# Reading a minibinder interface on an OmpR/PhoB-type domain

Our starting design is an 83-residue minibinder that lays its second and third helices against an OmpR/PhoB-type domain-containing protein from Sphingobium sp.

Target: MPLKVQRGRLMVMSEPWRTFWDGREIPLFGRMESRYLSLLLRFGEVGLGAFEMLLGEDTSARAVPVHMSRLRKALIGKPVKIENIHGWGYRLKMEDNP

Starting design: NKASPEADNPDSPAFKKFVREMQKLAEELIANALDEKERHRITDEAFRLIYRVLKLGMTVLAQELLDILAEAKERVREIQRRS

Predicted structure:
């Protein structure tokens, strides 16, 4: 079932996985970054286990920080941040969202 | 150990049992909205349930569980904003 998740100016859709800021597509390395962002948009804070479940194409848990680094790079200059939750996972923070 | 297609239907007893379990986790999550350790523990339990359901091949159920969890998380964010 196709997914569309939006919070403020940020939107992710599946089939295919694409990410948009204010309706303009953000160029990402691949579909994994959009998939990770969809979890953060839907759930706000997400544990490492959920991200690791989506690593079927990469069997190393070390890939999670690589995908996060790529996602953070794509969001540079936008009023959003991906924060580490020490020892547990990651959180999406929308700087202009009450 | 895939579930049959008949089990991945809102009317099946197994489907209803998993939905009820996620609803209880959702209520627990909302009740602990301001307790970071408890939120994370409950979130992990919720995703473990979703993983189990996905391993059974119950895609319709997995979507329902994700929706219940997402709605609960939205309620948590509302509570956090007001605190």
């Amino acid at each position: 079932m196709p997914l569309k998740v939006q919070r403020g100016r940020l939107m992710v859709m599946s089939e295919p996985w694409r990410t948009f800021w204010d309706g303009r597509e953000i160029p990402l390395f691949g579909r994994m970054e959009s998939r990770y962002l969809s979890l953060l948009l839907r759930f706000g804070e997400v544990g490492l286990g959920a991200f690791e479940m989506l690593l079927g194409e990469d069997t190393s848990a070390r890939a999670v920080p690589v995908h996060m680094s790529r996602l953070r790079k794509a969001l540079i200059g936008k009023p959003v941040k991906i924060e580490n939750i020490h020892g547990w996972g990651y959180r999406l923070k929308m700087e202009d969202n009450p | 150990n895939k579930a049959s297609p008949e089990a991945d239907n809102p009317d099946s007893p197994a489907f209803k049992k998993f939905v009820r379990e996620m609803q209880k986790l959702a209520e627990e999550l909302i009740a602990n909205a301001l307790d970071e350790k408890e939120r994370h523990r409950i979130t992990d339990e919720a995703f473990r349930l979703i993983y189990r359901v996905l391993k059974l091949g119950m895609t319709v159920l997995a979507q329902e569980l994700l929706d219940i969890l997402a709605e609960a998380k939205e309620r948590v964010r509302e509570i956090q904003r007001r605190s």

Helix 2 meets the target's Glu45, Ile85 and Trp88, then runs past its Phe43, Ala50 and Met53. Helix 3 gathers around target Phe43 and reaches target Arg42 and Arg7. Every structure and binding effect here is computed, and however plausible, none is measured.

Each mutant is built from, and compared with, the best design so far, which we call the reference.

## Y51A

Q: Binder Tyr51, on helix 2, rests against target Met53. What's the verdict on Y51A?

A: Indifferent: no real change in predicted binding, so tyrosine stays. Alanine still reaches Met53, suggesting that the ring adds little.

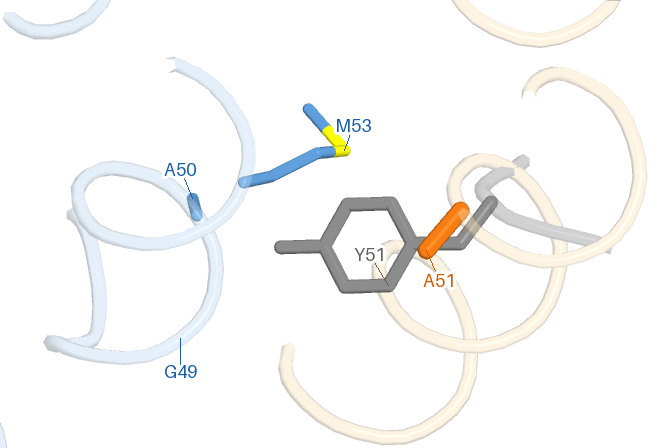
Y51A beside target Ala50 and Met53, with the old side chain gray, the new one orange and target residues blue. The close-ups each come from a single predicted structure, whose polar contacts are dashed; the text counts only contacts that most of the models share.

## R77K

Q: Binder Arg77, on helix 3, lies against target Arg7 despite their like charges. Does R77K improve recognition?

A: No, predicted recognition worsens, and arginine stays. Lysine keeps the repulsion but loses the packing, perhaps because it lacks arginine's flat, stackable guanidinium group.

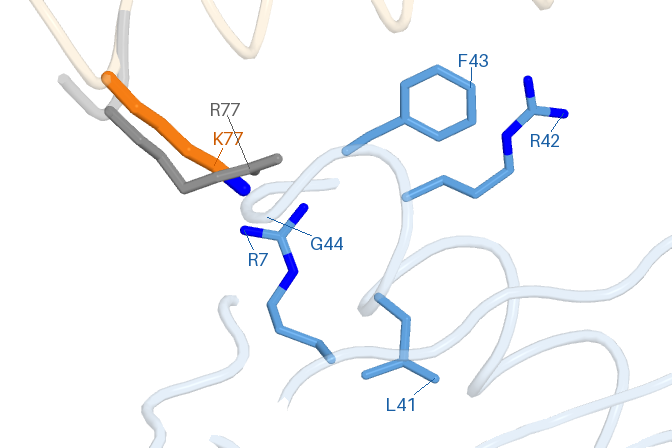
R77K with target Arg7, Arg42 and Phe43.

## L66M

Q: Binder Leu66, on helix 3, touches target Phe43. Should we prioritize L66M?

A: Yes, predicted binding rises, and this mutant becomes the reference. Methionine contacts both Phe43 and target Arg42, while binder Lys73 gains a hydrogen bond to the target's Glu45 backbone. A longer, flexible chain probably fits this surface better.

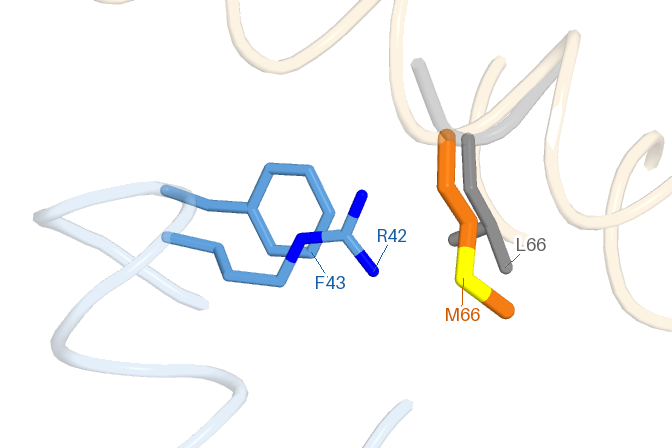
L66M with target Arg42 and Phe43.

## F47Y

Q: Binder Phe47, on helix 2, sits against target Phe43 and Ala50. Would F47Y bind less well than the reference?

A: Yes, far less well by prediction, so we keep phenylalanine. No reliable bound arrangement emerges. The added hydroxyl may be hard to accommodate in the interface as it stands.

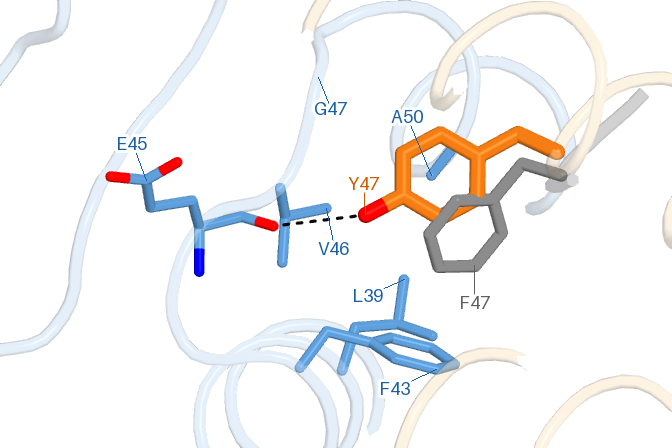
F47Y among target Phe43, Glu45, Val46 and Ala50.

## H40E

Q: Binder His40, on helix 2, hydrogen-bonds to target Glu45 and leans on target Ile85 and Trp88. Could you say whether H40E is favorable?

A: It is predicted to be strongly unfavorable, and histidine stays. The model cannot place this mutant with confidence. A carboxylate facing Glu45 would plausibly trade a hydrogen bond for repulsion.

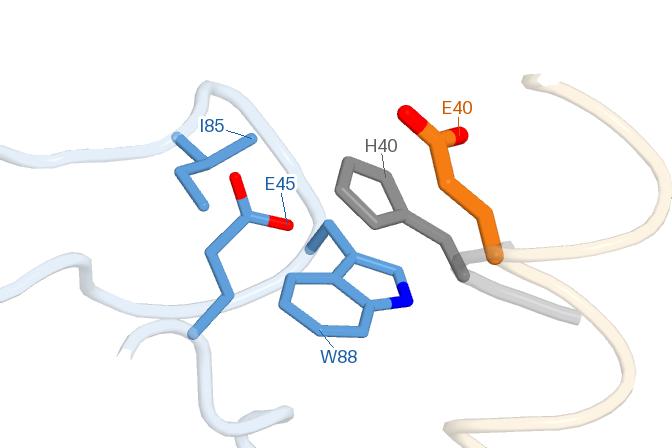
H40E with target Glu45, Ile85 and Trp88.

## F47S

Q: Return to binder Phe47, against target Phe43 and Ala50. In the model, does F47S tighten or loosen the complex?

A: It loosens the modelled complex greatly and is dropped. Serine only grazes target Ala50, Met53 and Leu54. Binder Tyr51 loses its hold on Ala50, and binder Glu36 comes near the like-charged target Glu45. Removing the ring likely leaves a hydrophobic gap.

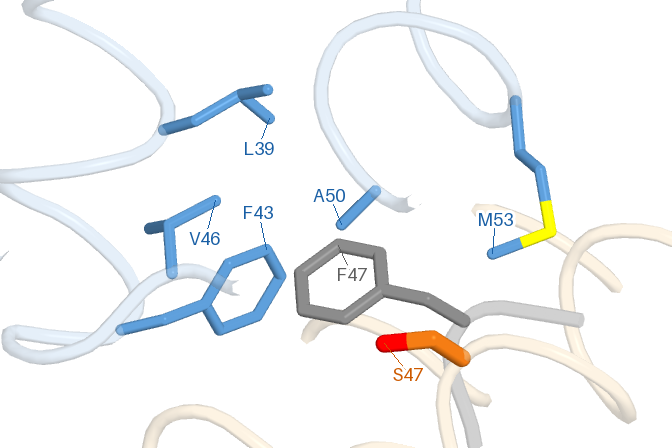
F47S with target Phe43, Val46, Ala50 and Met53.

## K73A

Q: Binder Lys73, on helix 3, contacts target Phe43 and hydrogen-bonds to the target's Glu45 backbone. What's the verdict on K73A?

A: Favorable: stronger predicted binding, and a new reference. Alanine keeps the Phe43 contact without the hydrogen bond, and binder Glu36 gains a salt bridge to target Arg91. A small side chain may let the helices settle better, outweighing the lost bond.

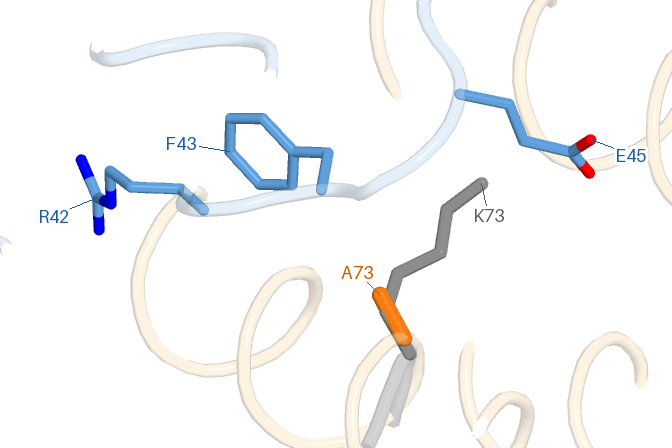
K73A with target Arg42, Phe43 and Glu45.

## Y51L + M66P

Q: Binder Tyr51 now touches target Ala50 and Met53 and hydrogen-bonds to the Ala50 backbone, while binder Met66 touches target Phe43. Does Y51L + M66P improve recognition?

A: No, predicted recognition worsens sharply, and neither replacement is kept. No dependable complex appears. Proline is the likelier culprit, since it disrupts helices and position 51 has tolerated alanine, but this mutant cannot separate the two.

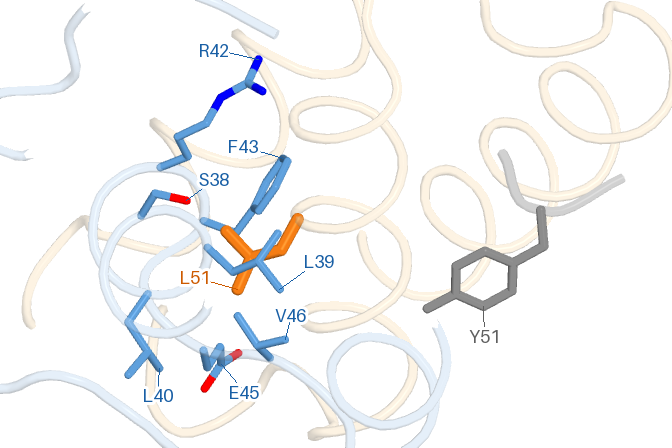
Y51L, with the mutant laid onto the earlier design's pose, shown with target Arg42, Phe43, Glu45 and Val46.

## R39M

Q: Binder Arg39, on helix 2, forms a salt bridge with target Glu45, close to the like-charged target Arg91. Should we prioritize R39M?

A: No, predicted binding falls steeply, so arginine stays. Methionine hardly reaches Glu45, and binder Glu36 loses its bridge to Arg91. The charge pairing with Glu45 seems worth far more than any relief from repulsion.

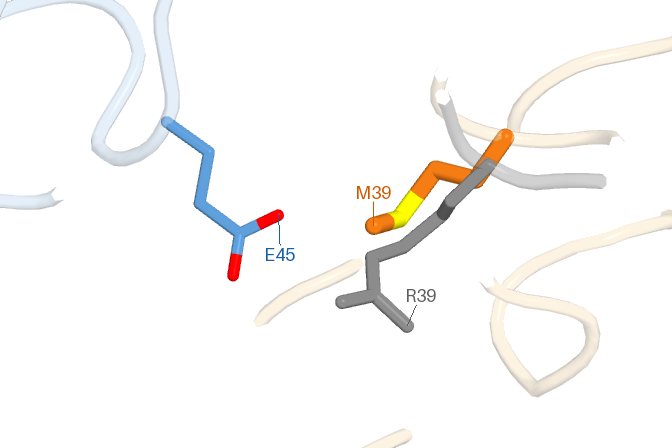
R39M with target Glu45.

## T43L + F47Y

Q: On helix 2, binder Thr43 touches target Trp88, and binder Phe47 touches target Phe43 and Ala50. Would T43L + F47Y bind less well than the reference?

A: No, it is predicted to bind better, and both replacements enter the reference. Leucine keeps the Trp88 contact. Tyrosine meets target Phe43, Val46, Ala50 and Leu54 and hydrogen-bonds to the target's Glu45 backbone. Further along, binder Arg48 reaches target Met53, and binder Ile50 and Leu54 reach the target's Leu54.

Recall that F47Y alone fared badly. Leu43 may reseat the helix so that tyrosine fits, although the intervening K73A could also have made room.

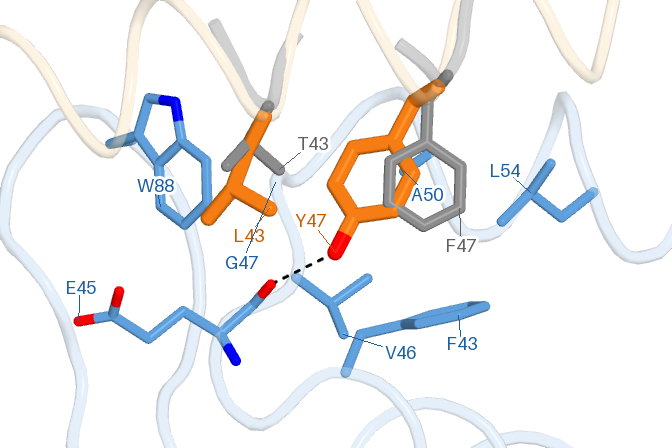
T43L + F47Y with target Phe43, Glu45, Val46, Ala50, Leu54 and Trp88.

## Y51W

Q: Binder Tyr51 now touches just target Met53. Is Y51W a favorable change?

A: It is neutral by prediction, so the reference stands. Tryptophan keeps the Met53 contact, and binder Tyr47 picks up target Trp88. With alanine and tryptophan both tolerated, size seems to matter little here.

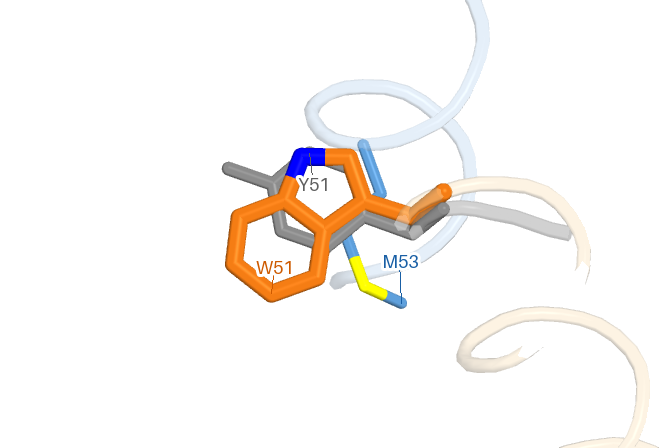
Y51W with target Met53.

## Y47F

Q: Binder Tyr47 contacts target Phe43, Val46, Ala50 and Leu54 and bonds to the target's Glu45 backbone. Does Y47F tighten or loosen the modelled complex?

A: Neither; it is about unchanged, and tyrosine stays. Phenylalanine loses the hydrogen bond, keeps the packing and adds target Trp88, while binder Glu36 approaches target Glu45. The ring apparently matters more than the hydroxyl. This mutant also amounts to T43L alone on the previous reference, which points to leucine as the source of that pair's gain.

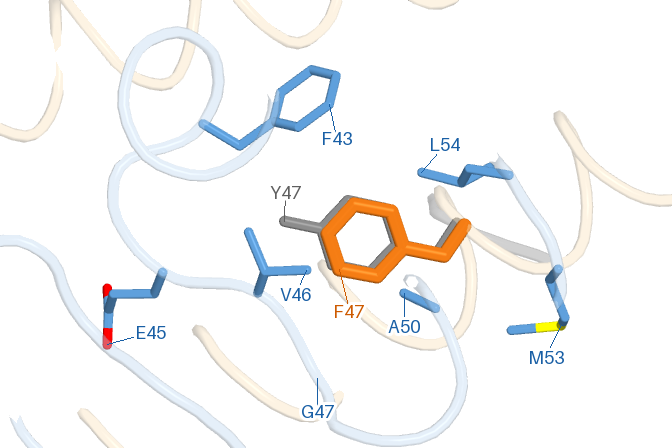
Y47F with target Phe43, Glu45, Val46, Ala50 and Leu54.

## E36D

Q: Binder Glu36, on helix 2, now only brushes target Ile85 and Arg91. What's the verdict on E36D?

A: Indifferent: predicted binding holds level, and glutamate stays. The shorter aspartate makes no lasting contact with the target, but there was probably little to lose.

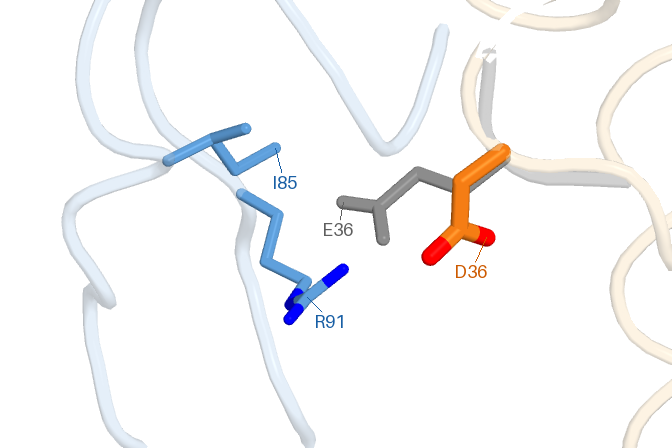
E36D with target Ile85 and Arg91.

## H40R

Q: Binder His40 still bonds to target Glu45 and lies against target Ile85 and Trp88. Does H40R improve recognition?

A: No; predicted recognition is essentially unaffected, and we keep histidine. Arginine preserves the packing and forms a salt bridge with Glu45, but also nears target Arg91. Attraction and repulsion may cancel.

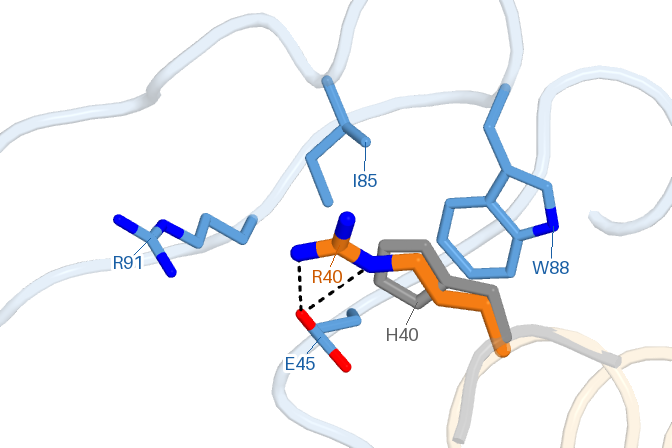
H40R with target Glu45, Ile85, Trp88 and Arg91.

## R39H + Y51R

Q: Binder Arg39 pairs with target Glu45 near target Arg91, and binder Tyr51 rests on target Met53. Should we prioritize R39H + Y51R?

A: No, predicted binding falls a long way, and both are dropped. Histidine offers Glu45 a hydrogen bond in place of the salt bridge, while Arg51 still touches Met53. The lost bridge would echo R39M, though we cannot exclude a cost from Y51R.

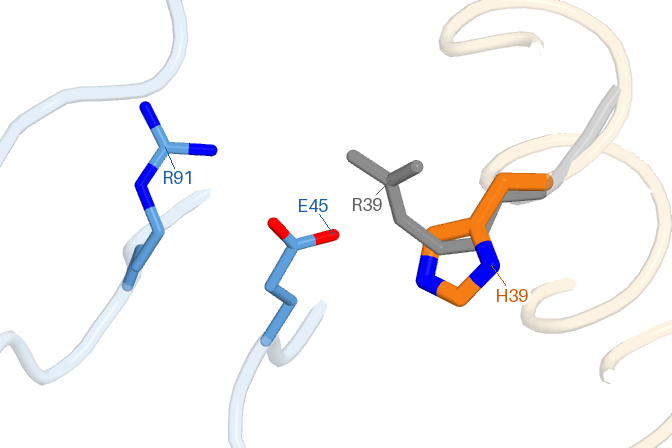
R39H with target Glu45 and Arg91.

## L69R

Q: Binder Leu69, on helix 3, sits against target Phe43. Would L69R bind less well than the reference?

A: Yes, much less well in the model, so leucine stays. Arginine keeps the Phe43 contact and hydrogen-bonds to the target's Glu45 backbone. Binder Tyr47 loses its own bond there, along with target Phe43 and Val46, and touches target Gly49 instead. The long, charged chain seems to push the ring out of its seat.

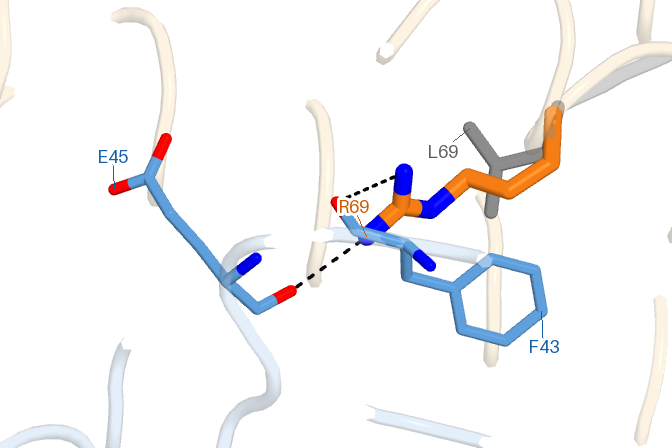
L69R with target Phe43 and Glu45.

## Q63D

Q: Binder Gln63, on helix 3, makes only glancing contact with target Arg42. Is Q63D a favorable change?

A: It is predicted to be neither helpful nor harmful, and glutamine stays. Aspartate hydrogen-bonds to the backbone of target Met1. Chain ends are often mobile, so that bond may be worth little.

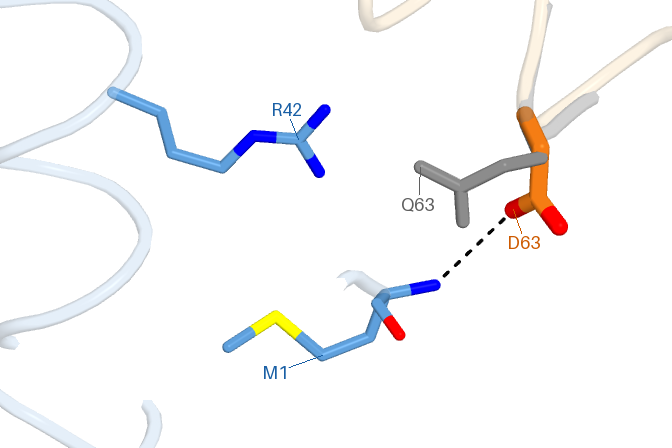
Q63D with target Met1 and Arg42.

## What this target wants

The best design carries T43L + F47Y + L66M + K73A. It is predicted to bind far better than the start, with a confidently modelled interface.

Final design: NKASPEADNPDSPAFKKFVREMQKLAEELIANALDEKERHRILDEAYRLIYRVLKLGMTVLAQELMDILAEAAERVREIQRRS

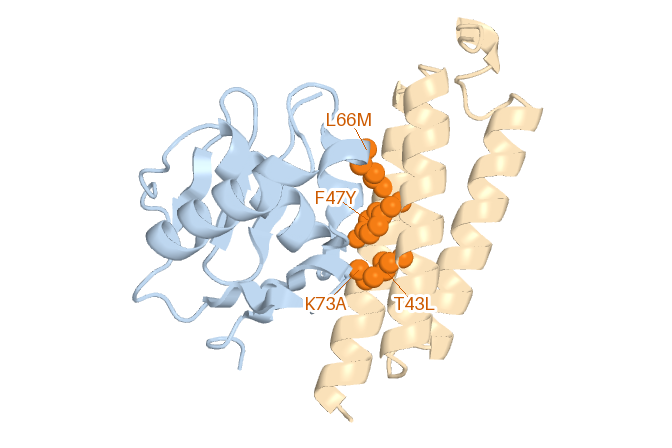
The final complex, target pale blue and binder pale orange, with side chains that differ from the start as orange spheres.

The predictions favor a hydrophobic cluster around target Phe43: an aromatic ring at binder position 47, methionine at 66, leucine at 69 and a small alanine at 73. They favor leucine at binder position 43, against target Trp88. Phenylalanine and tyrosine serve equally at 47 once Leu43 and Ala73 are present.

For target Glu45, they favor arginine at binder position 39 and histidine or arginine at 40. Arginine also beats lysine at binder position 77, beside target Arg7. Binder Asp44 bonds to target Trp88 and binder Asp67 pairs with target Arg42, though neither is varied here. Binder positions 36, 51 and 63 tolerate the single replacements tried.

The predictions argue against an acid at binder position 40, losing the charge at 39, serine at 47, arginine at 69 and, probably, proline at 66. In these models, preserving the packing and the salt bridge to target Glu45 appears to count for more than adding a hydrogen bond.